The target is a DUF1877 family protein from Moraxella.

Target sequence: MINFDFYISHEKVGGLNFQICYSISGEIVYENSLVINEDLFSLIEDDFSLCYDCNTKKHEYYHWGINFHDGKDAIDIEKRLYYRLDKLKKNLVKDLDYHWLDNDCVNYLEINKKNFENFIIYVINFINNNQIKGRDGLYVIGI

Starting minibinder sequence: MTLDELLAEVREALEERDNKGVHEVFIELVELVRQGQSIDEVIAGLEELFKEFPDYEDMRKSMLRRLRALRRQ

Computed backbone of the complex, before any changes:
Amino acid sequence: MINFDFYISHEKVGGLNFQICYSISGEIVYENSLVINEDLFSLIEDDFSLCYDCNTKKHEYYHWGINFHDGKDAIDIEKRLYYRLDKLKKNLVKDLDYHWLDNDCVNYLEINKKNFENFIIYVINFINNNQIKGRDGLYVIGI
Amino acid sequence: MTLDELLAEVREALEERDNKGVHEVFIELVELVRQGQSIDEVIAGLEELFKEFPDYEDMRKSMLRRLRALRRQ
Repeated sequence: MINFDFYISHEKVGGLNFQICYSISGEIVYENSLVINEDLFSLIEDDFSLCYDCNTKKHEYYHWGINFHDGKDAIDIEKRLYYRLDKLKKNLVKDLDYHWLDNDCVNYLEINKKNFENFIIYVINFINNNQIKGRDGLYVIGI
Repeated sequence: MTLDELLAEVREALEERDNKGVHEVFIELVELVRQGQSIDEVIAGLEELFKEFPDYEDMRKSMLRRLRALRRQ
């Protein structure tokens, strides 16, 4: 059974979850973080994985690691998520490449299109809140 | 590179706690499977290797799950 859960946490969760945390003064802040099961995050992971890593000066992303996205990267992620949302609304799903997509994920998207759109909107809104004073980026804590 | 050589590289990365290195070798393992390496042999090799690294249990579950999904395609 594929798990497509997400929720707000105030502590580090771990397990087979991705956790998007705000950064304050370069520190990971678990208060008001977004926890997304690996299955669900994998459907939007490309929108995060194409970001430039300013520390390595490369476009690198670590599924099994911790990623930092500064304010500029967060804006780019938001734009990619809007593009994905637009393609879903126009039924242009074939234009959306999904890394490691399997038949269970395809079935989810076909049956749960509206729920998936709402999830993307939720993530967009969460990322947009990164502009609150004192927040300097996002940590994506992978597996 | 051979399966044994790639598994040795995964071991080296795990010993150094180099998650970036593990990710890079995993990409090479997937490419080896696409070129004809038995995916079951890759899975078995990784399962045996991860027995030596019990604090990487979540990585093991995630990595093997992704390989098993590839096998079903």

Every structure and change in binding described here comes from a computational model's assessment of predicted interfaces, not from measurement.

## Candidate 1: K20E

K20E reverses a charge in the binder's second helix. Lys20 has no contacts to assign, because the starting design cannot be placed reliably on the target.

The modelled interface improves greatly, and this becomes the working design. Glu20 lies against the target's Tyr62 and Gly65 and hydrogen-bonds to the backbone of Ile66. Glutamate can accept a hydrogen bond from a backbone amide, which lysine's side chain cannot, and this may help fix the binder in place.

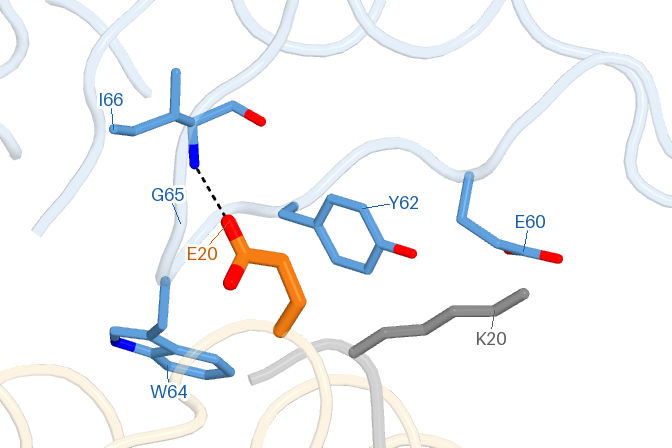
K20E near the target's Tyr62, Gly65 and Ile66, with the old side chain gray, the new one orange and target residues blue. Dashes in these pictures mark polar contacts in a single prediction; the text goes by what most predictions agree on, which may be fewer bonds.

## Candidate 2: M59I

Met59, in the binder's fourth helix, rests against the target's Trp64. M59I exchanges its flexible chain for a branched one.

Predicted binding is weaker, and methionine stays. Ile59 still meets Trp64, but the binder's His23 loses a hydrogen bond to the target's Tyr61 backbone and its Ser62 leaves the target's Ile143. Binder Arg65 trades target Asp102 for Glu38, and binder Gln73 gains a bond to the target's His99 backbone. The stiffer side chain may shift how the helices sit.

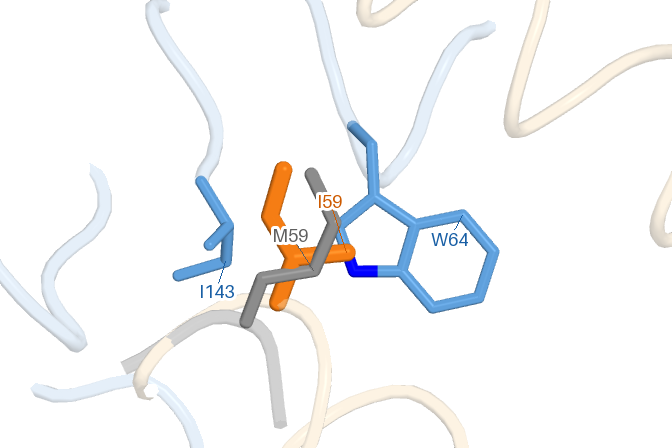
M59I with the target's Trp64 and Ile143.

## Candidate 3: D58N

The binder's Asp58, also in the fourth helix, touches Gly15 and Leu16 in a target loop. D58N keeps its shape and removes its charge.

This candidate is a far poorer predicted binder, with no dependable position on the target. Aspartate makes no salt bridge or hydrogen bond across the interface, so its contacts do not explain the loss.

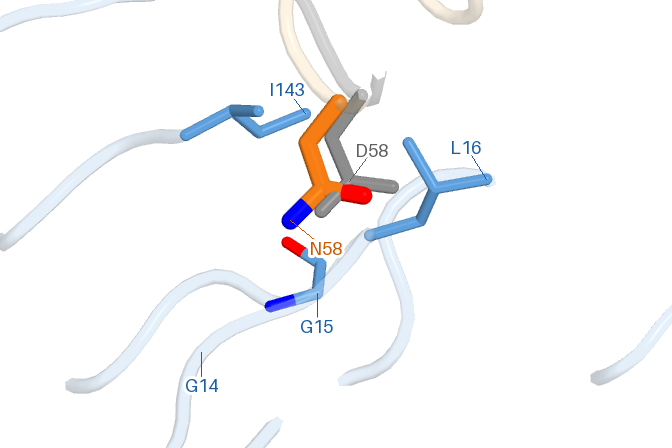
D58N beside the target's Gly15 and Leu16.

## Candidate 4: R66L+A69Q

Both edits fall in the fourth helix. The binder's Arg66 forms a salt bridge with the target's Glu45, hydrogen-bonds to His63, and lies along His63, Trp64 and Trp100. The binder's Ala69 touches that same Trp100.

The pair is expected to reduce affinity sharply, and the docking becomes uncertain. Leucine cannot replace arginine's polar bonds, and glutamine may crowd Trp100, but this candidate cannot separate the two effects.

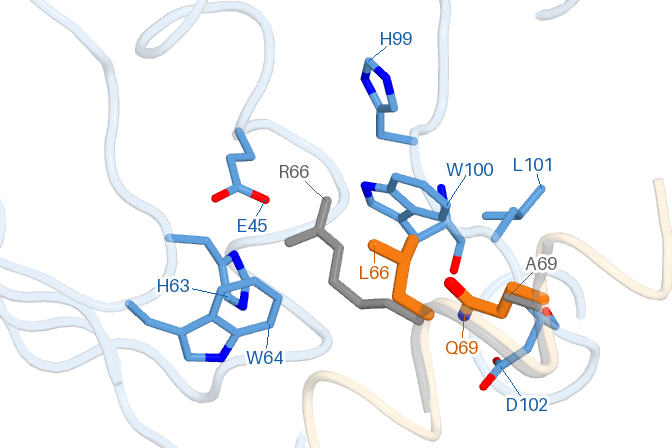
R66L+A69Q, overlaid on the earlier design's pose, with the target's Glu45, His63, Trp64 and Trp100.

## Candidate 5: R72Y

R72Y puts an aromatic ring near the binder's C-terminus, where Arg72 only grazes the target's Asp102.

The modelled interface deteriorates badly, leaving no trustworthy arrangement of the two proteins. So slight a contact hardly accounts for this, although arginine may supply a longer-range attraction to the acidic target.

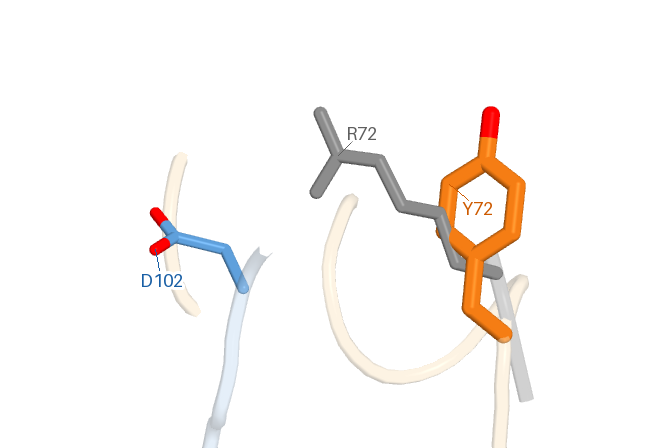
R72Y, overlaid on the earlier design's pose, near the target's Asp102.

## Candidate 6: R66F

R66F changes only the binder's Arg66, which bonds to the target's Glu45 and His63 and lies against Trp64 and Trp100.

The candidate is expected to be a much weaker binder, and the model cannot settle where it sits. Phenylalanine might seem suited to aromatic neighbours but, like leucine, it offers neither charge nor hydrogen bonds. Arginine probably fits because it combines a long stem for the rings with a charged tip for Glu45.

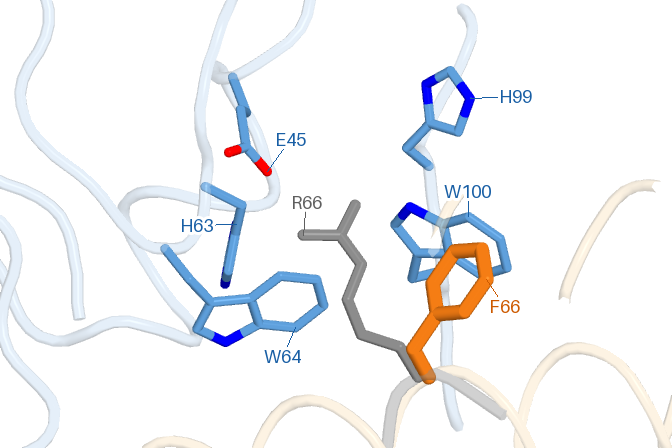
R66F, overlaid on the earlier design's pose, among the target's Glu45, His63, Trp64 and Trp100.

## Candidate 7: D58E

D58E keeps the negative charge of the binder's Asp58 while lengthening the side chain that touches the target's Gly15 and Leu16.

Predicted binding is far weaker, again without a well-defined complex. Charge alone is evidently not enough here, and the contacts do not show why both close relatives of aspartate fare so poorly.

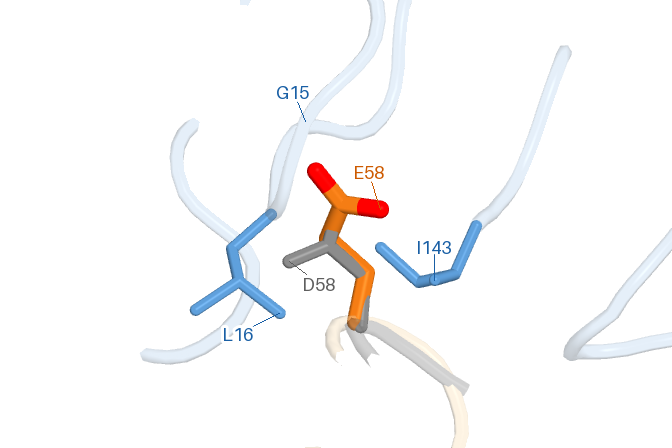
D58E with the target's Gly15, Leu16 and Ile143.

## Candidate 8: K61I

Lys61, in the binder's fourth helix, just brushes the target's Leu16. K61I makes this position hydrophobic.

The edit is expected to enhance affinity and joins K20E in the working design. Ile61 now sits firmly against Leu16, and the binder's Gln73 gains a hydrogen bond to the target's His99 backbone. A compact nonpolar side chain probably covers leucine better than a mobile, charged one does.

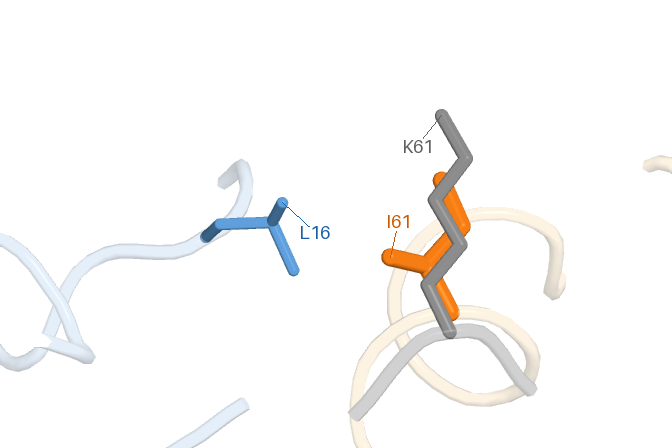
K61I next to the target's Leu16.

## Candidate 9: E24R+F26Y

These edits lie in the second helix. The binder's Glu24 touches and hydrogen-bonds to the target's Tyr62, while its Phe26 contacts the target's Trp64 and Trp100.

The result is a better predicted binder, and both edits enter the working design. Arg24 keeps a hydrogen bond to Tyr62, and Tyr26 keeps Trp64 but lets go of Trp100. The binder's Asp58 also leaves the target's Leu16, and the bond from binder Gln73 to target His99 disappears.

With contacts only lost, they do not explain the gain. A positive charge may suit the target's nearby Asp53 and Glu60, but neither edit can be credited alone.

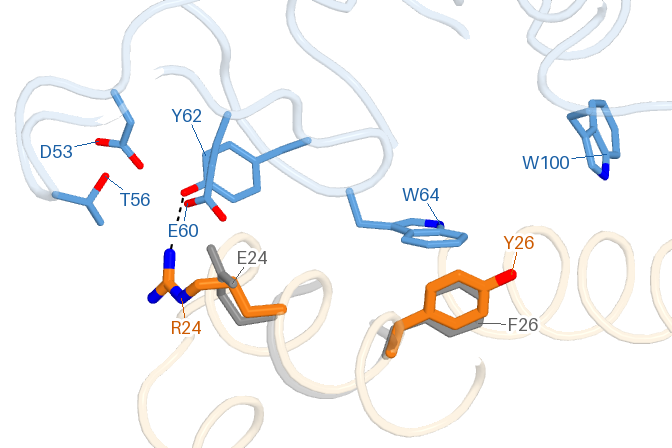
E24R+F26Y with the target's Asp53, Glu60, Tyr62, Trp64 and Trp100.

## Candidate 10: S62N

Ser62, in the binder's fourth helix, hydrogen-bonds to the target's Glu38, His63 and Trp64 and nestles against Trp64 and Ile143. S62N substitutes a larger polar group.

The modelled interface deteriorates severely, and the binder loses its defined position. Asparagine can form hydrogen bonds too, so the likely difficulty is geometry: the site seems to need serine's small size and short reach.

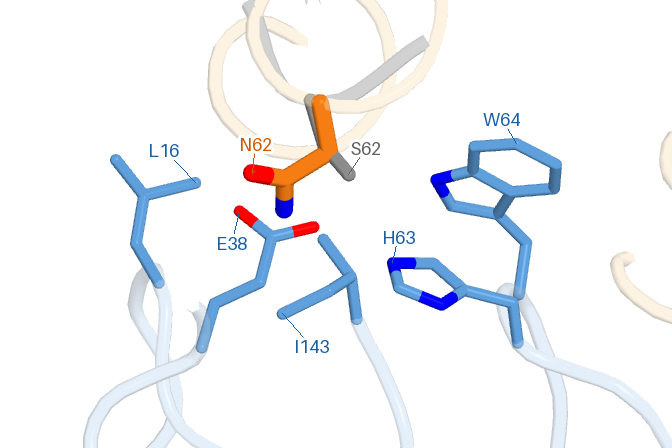
S62N, overlaid on the earlier design's pose, among the target's Glu38, His63, Trp64 and Ile143.

## Candidate 11: D58Y

In the working design, the binder's Asp58 now touches only the target's Gly15. D58Y replaces it with a large, uncharged ring.

Predicted binding is essentially unchanged, and aspartate is retained. Tyr58 reaches both Gly15 and Leu16, so the added surface may offset whatever aspartate provides. Neither negative charge nor small size is strictly required, although asparagine and glutamate were tried in an earlier working design, which limits the comparison.

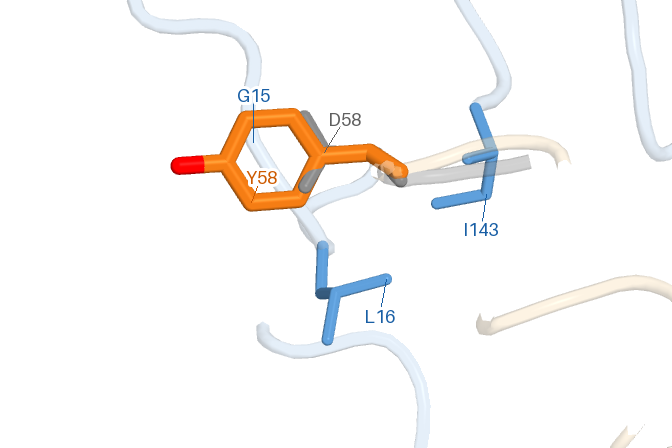
D58Y beside the target's Gly15 and Leu16.

## Candidate 12: E20D

E20D shortens the binder's Glu20, which lies on the target's Tyr62 and Gly65 and bonds to the Ile66 backbone.

This small edit is expected to reduce affinity greatly. Asp20 keeps Tyr62 and the backbone bond, but loses Gly65 and comes close to the like charge of the target's Asp53. The binder's Arg24 gains a salt bridge to Asp53 and closer contact with Tyr62, without making up the difference. Glutamate's extra length probably allows the backbone bond with less repulsion.

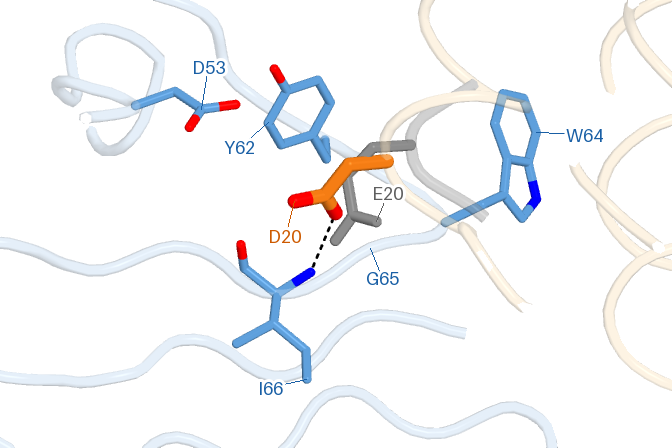
E20D with the target's Asp53, Tyr62, Gly65 and Ile66.

## Candidate 13: S62F

S62F replaces the binder's Ser62, the hydrogen-bonding partner of the target's Glu38, His63 and Trp64, with a bulky hydrophobic residue.

The candidate is a much poorer predicted binder and cannot be docked with any certainty. The ring has no hydroxyl to offer and is probably too large for the space by the target's Trp64 and Ile143.

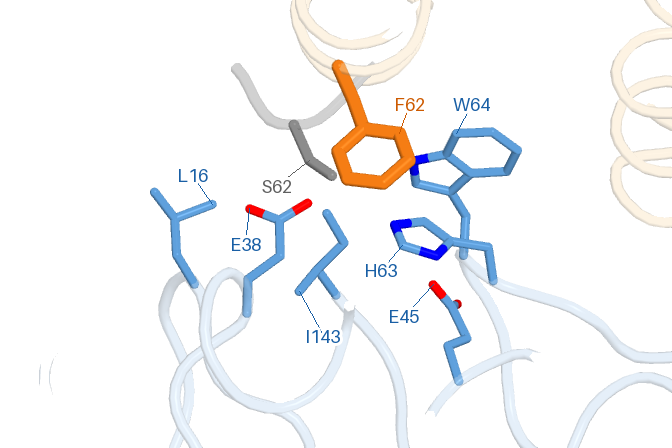
S62F among the target's Glu38, His63, Trp64 and Ile143.

## Candidate 14: S62K

S62K places a positive charge where the binder's Ser62 bonds to the target's acidic Glu38, as well as to His63 and Trp64.

Predicted binding is much weaker, and no reliable complex emerges. Lysine could in principle pair with Glu38, but its long chain probably overshoots a partner close enough for serine to reach.

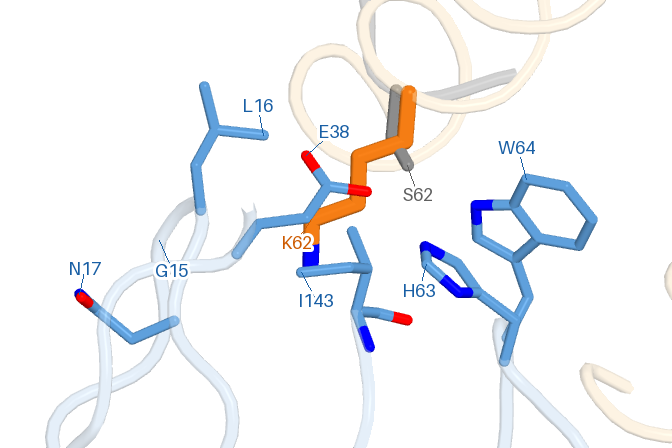
S62K, overlaid on the earlier design's pose, with the target's Glu38, His63, Trp64 and Ile143.

## Candidate 15: E20P+M63V

The binder's Glu20 contacts the target's Tyr62, Gly65 and Ile66 backbone, while Met63, in the binder's fourth helix, leans on the target's Trp64. Both become compact nonpolar residues.

The modelled interface deteriorates markedly. Pro20 still touches Tyr62 and Gly65, and Val63 still touches Trp64, but the bond to Ile66 is gone. The binder's Asn19 gains contact with the target's Trp64 and a bond to its Ile143 backbone, and binder Asp58 regains target Leu16. Losing the Ile66 bond is a plausible cause, though valine may contribute.

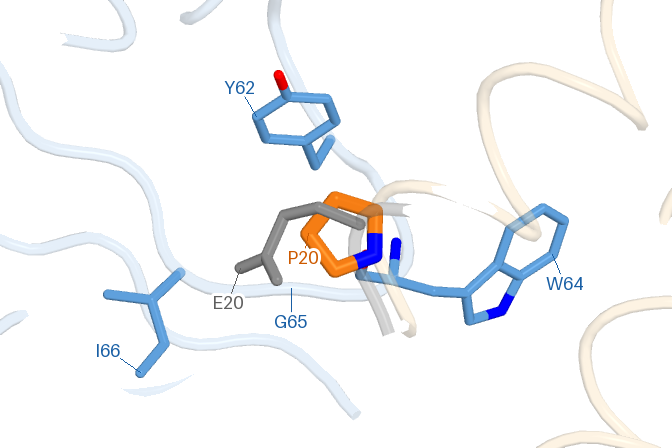
E20P with the target's Tyr62, Gly65 and Ile66.

## Candidate 16: R65L

From the fourth helix, the binder's Arg65 forms salt bridges with the target's Glu38 and Asp39. R65L removes its charge.

The candidate is expected to be a weaker binder, so arginine stays. Leu65 finds no lasting partner on the target, although binder Asp58 again reaches target Leu16. The lost salt bridges are the likely cost, since leucine has little to offer an acidic patch.

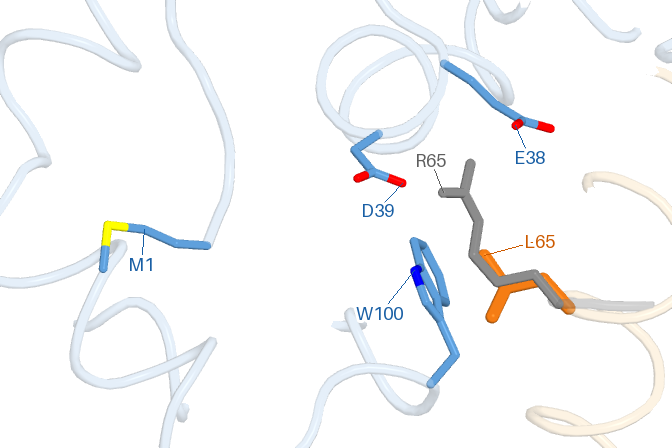
R65L near the target's Glu38 and Asp39.

## Candidate 17: E20D+H23Q

This pair shortens the binder's Glu20, partner of the target's Tyr62, Gly65 and Ile66, and replaces His23 a helical turn away. His23 hydrogen-bonds to the backbone of the target's Tyr61 and His63 and lies against Tyr62, His63 and Trp64.

Together the edits are expected to reduce affinity substantially. Asp20 retains only Tyr62. Gln23 touches Tyr62 and Trp64 and bonds to the His63 and Trp64 backbone, giving up Tyr61. The binder's Ile61 leaves the target's Leu16, while its Gln73 gains contact and a backbone bond with the target's His99. Because E20D alone already carries a large penalty, the effect of H23Q is unresolved.

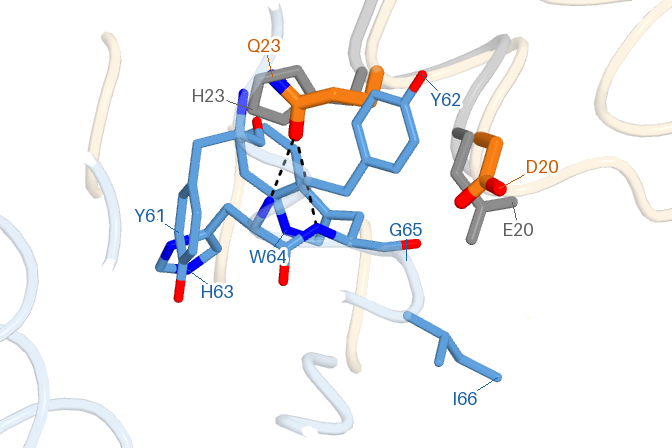
E20D+H23Q along the target's Tyr61 to Ile66.

## Candidate 18: S62P

S62P introduces a small, rigid ring in place of the binder's Ser62, which bonds to the target's Glu38, His63 and Trp64.

Predicted binding is far weaker, with the binder's placement left in doubt. Proline lacks the hydroxyl and may also distort the helix. Taken with asparagine, phenylalanine and lysine, it suggests that the site needs small size and hydrogen bonding together.

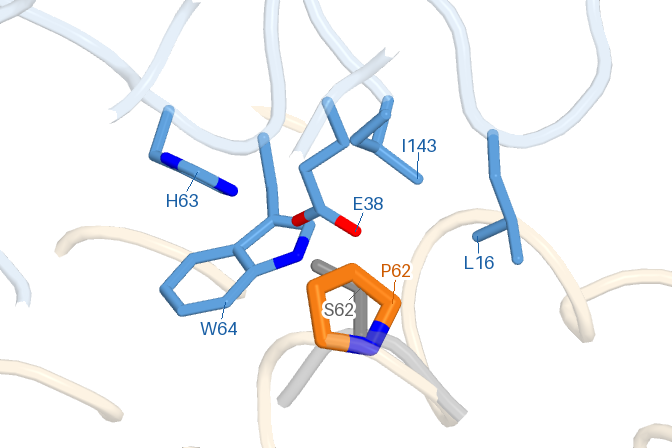
S62P, overlaid on the earlier design's pose, among the target's Glu38, His63, Trp64 and Ile143.

## Candidate 19: E20F

E20F puts an aromatic ring where the binder's Glu20 meets the target's Tyr62 and Gly65 and bonds to the Ile66 backbone.

It is a far poorer predicted binder. Phe20 touches all of these residues but makes no hydrogen bond. New bonds from binder Asn19 and Gln73 to the backbone of target Trp64 and His99 do not compensate, nor does a salt bridge from binder Arg72 to target Asp102. Covering this surface appears insufficient without a well-placed hydrogen-bond acceptor.

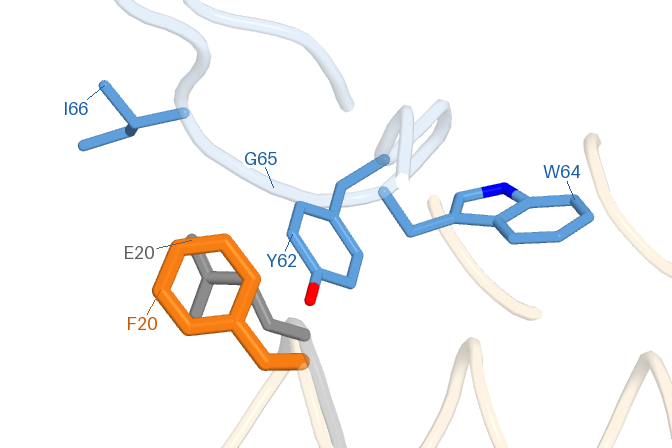
E20F with the target's Tyr62, Gly65 and Ile66.

## What this target wants from a binder

The best design overall is candidate 9, carrying K20E+E24R+F26Y+K61I. It is a far better predicted binder than the start, and its modelled interface is well defined.

Final sequence: MTLDELLAEVREALEERDNEGVHRVYIELVELVRQGQSIDEVIAGLEELFKEFPDYEDMRISMLRRLRALRRQ

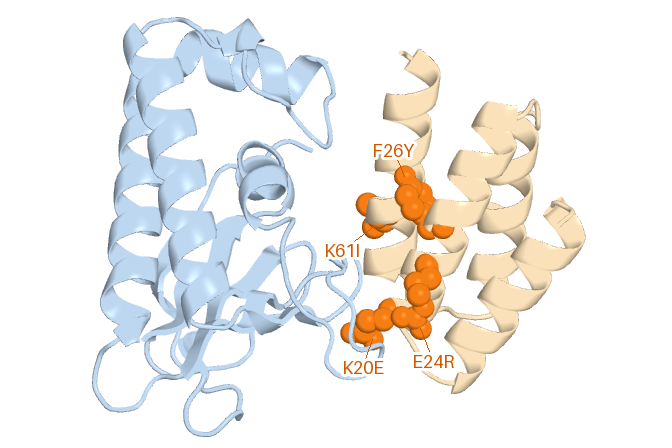
The final complex, with the target pale blue, the binder pale orange and side chains that differ from the start as orange spheres.

The predictions favor a binder whose second and fourth helices grip the target's loop from Tyr61 to Gly65, with Trp64 at the centre. In the second helix, position 20 prefers glutamate, which reaches the target's Ile66 backbone; shorter, nonpolar or positive side chains fare much worse. The binder's His23 bonds to the loop's backbone, while its Arg24 and Tyr26, favored as a pair, meet the target's Tyr62 and Trp64 respectively.

In the fourth helix, the predictions favor a small hydroxyl at position 62 and arginines at 65 and 66 facing the target's Glu38, Asp39 and Glu45. Position 61 prefers a hydrophobic side chain against the target's Leu16. The binder's Met59 and Met63 rest on the target's Trp64, and methionine is preferred to isoleucine at 59. Position 58 accepts aspartate or tyrosine.

The predictions argue against bulk or proline at binder position 62 and against trading Arg65, Arg66 or even the peripheral Arg72 for hydrophobic residues. They also discourage assuming that a conservative edit is safe, since D58N, D58E and E20D each bring a large loss of predicted binding.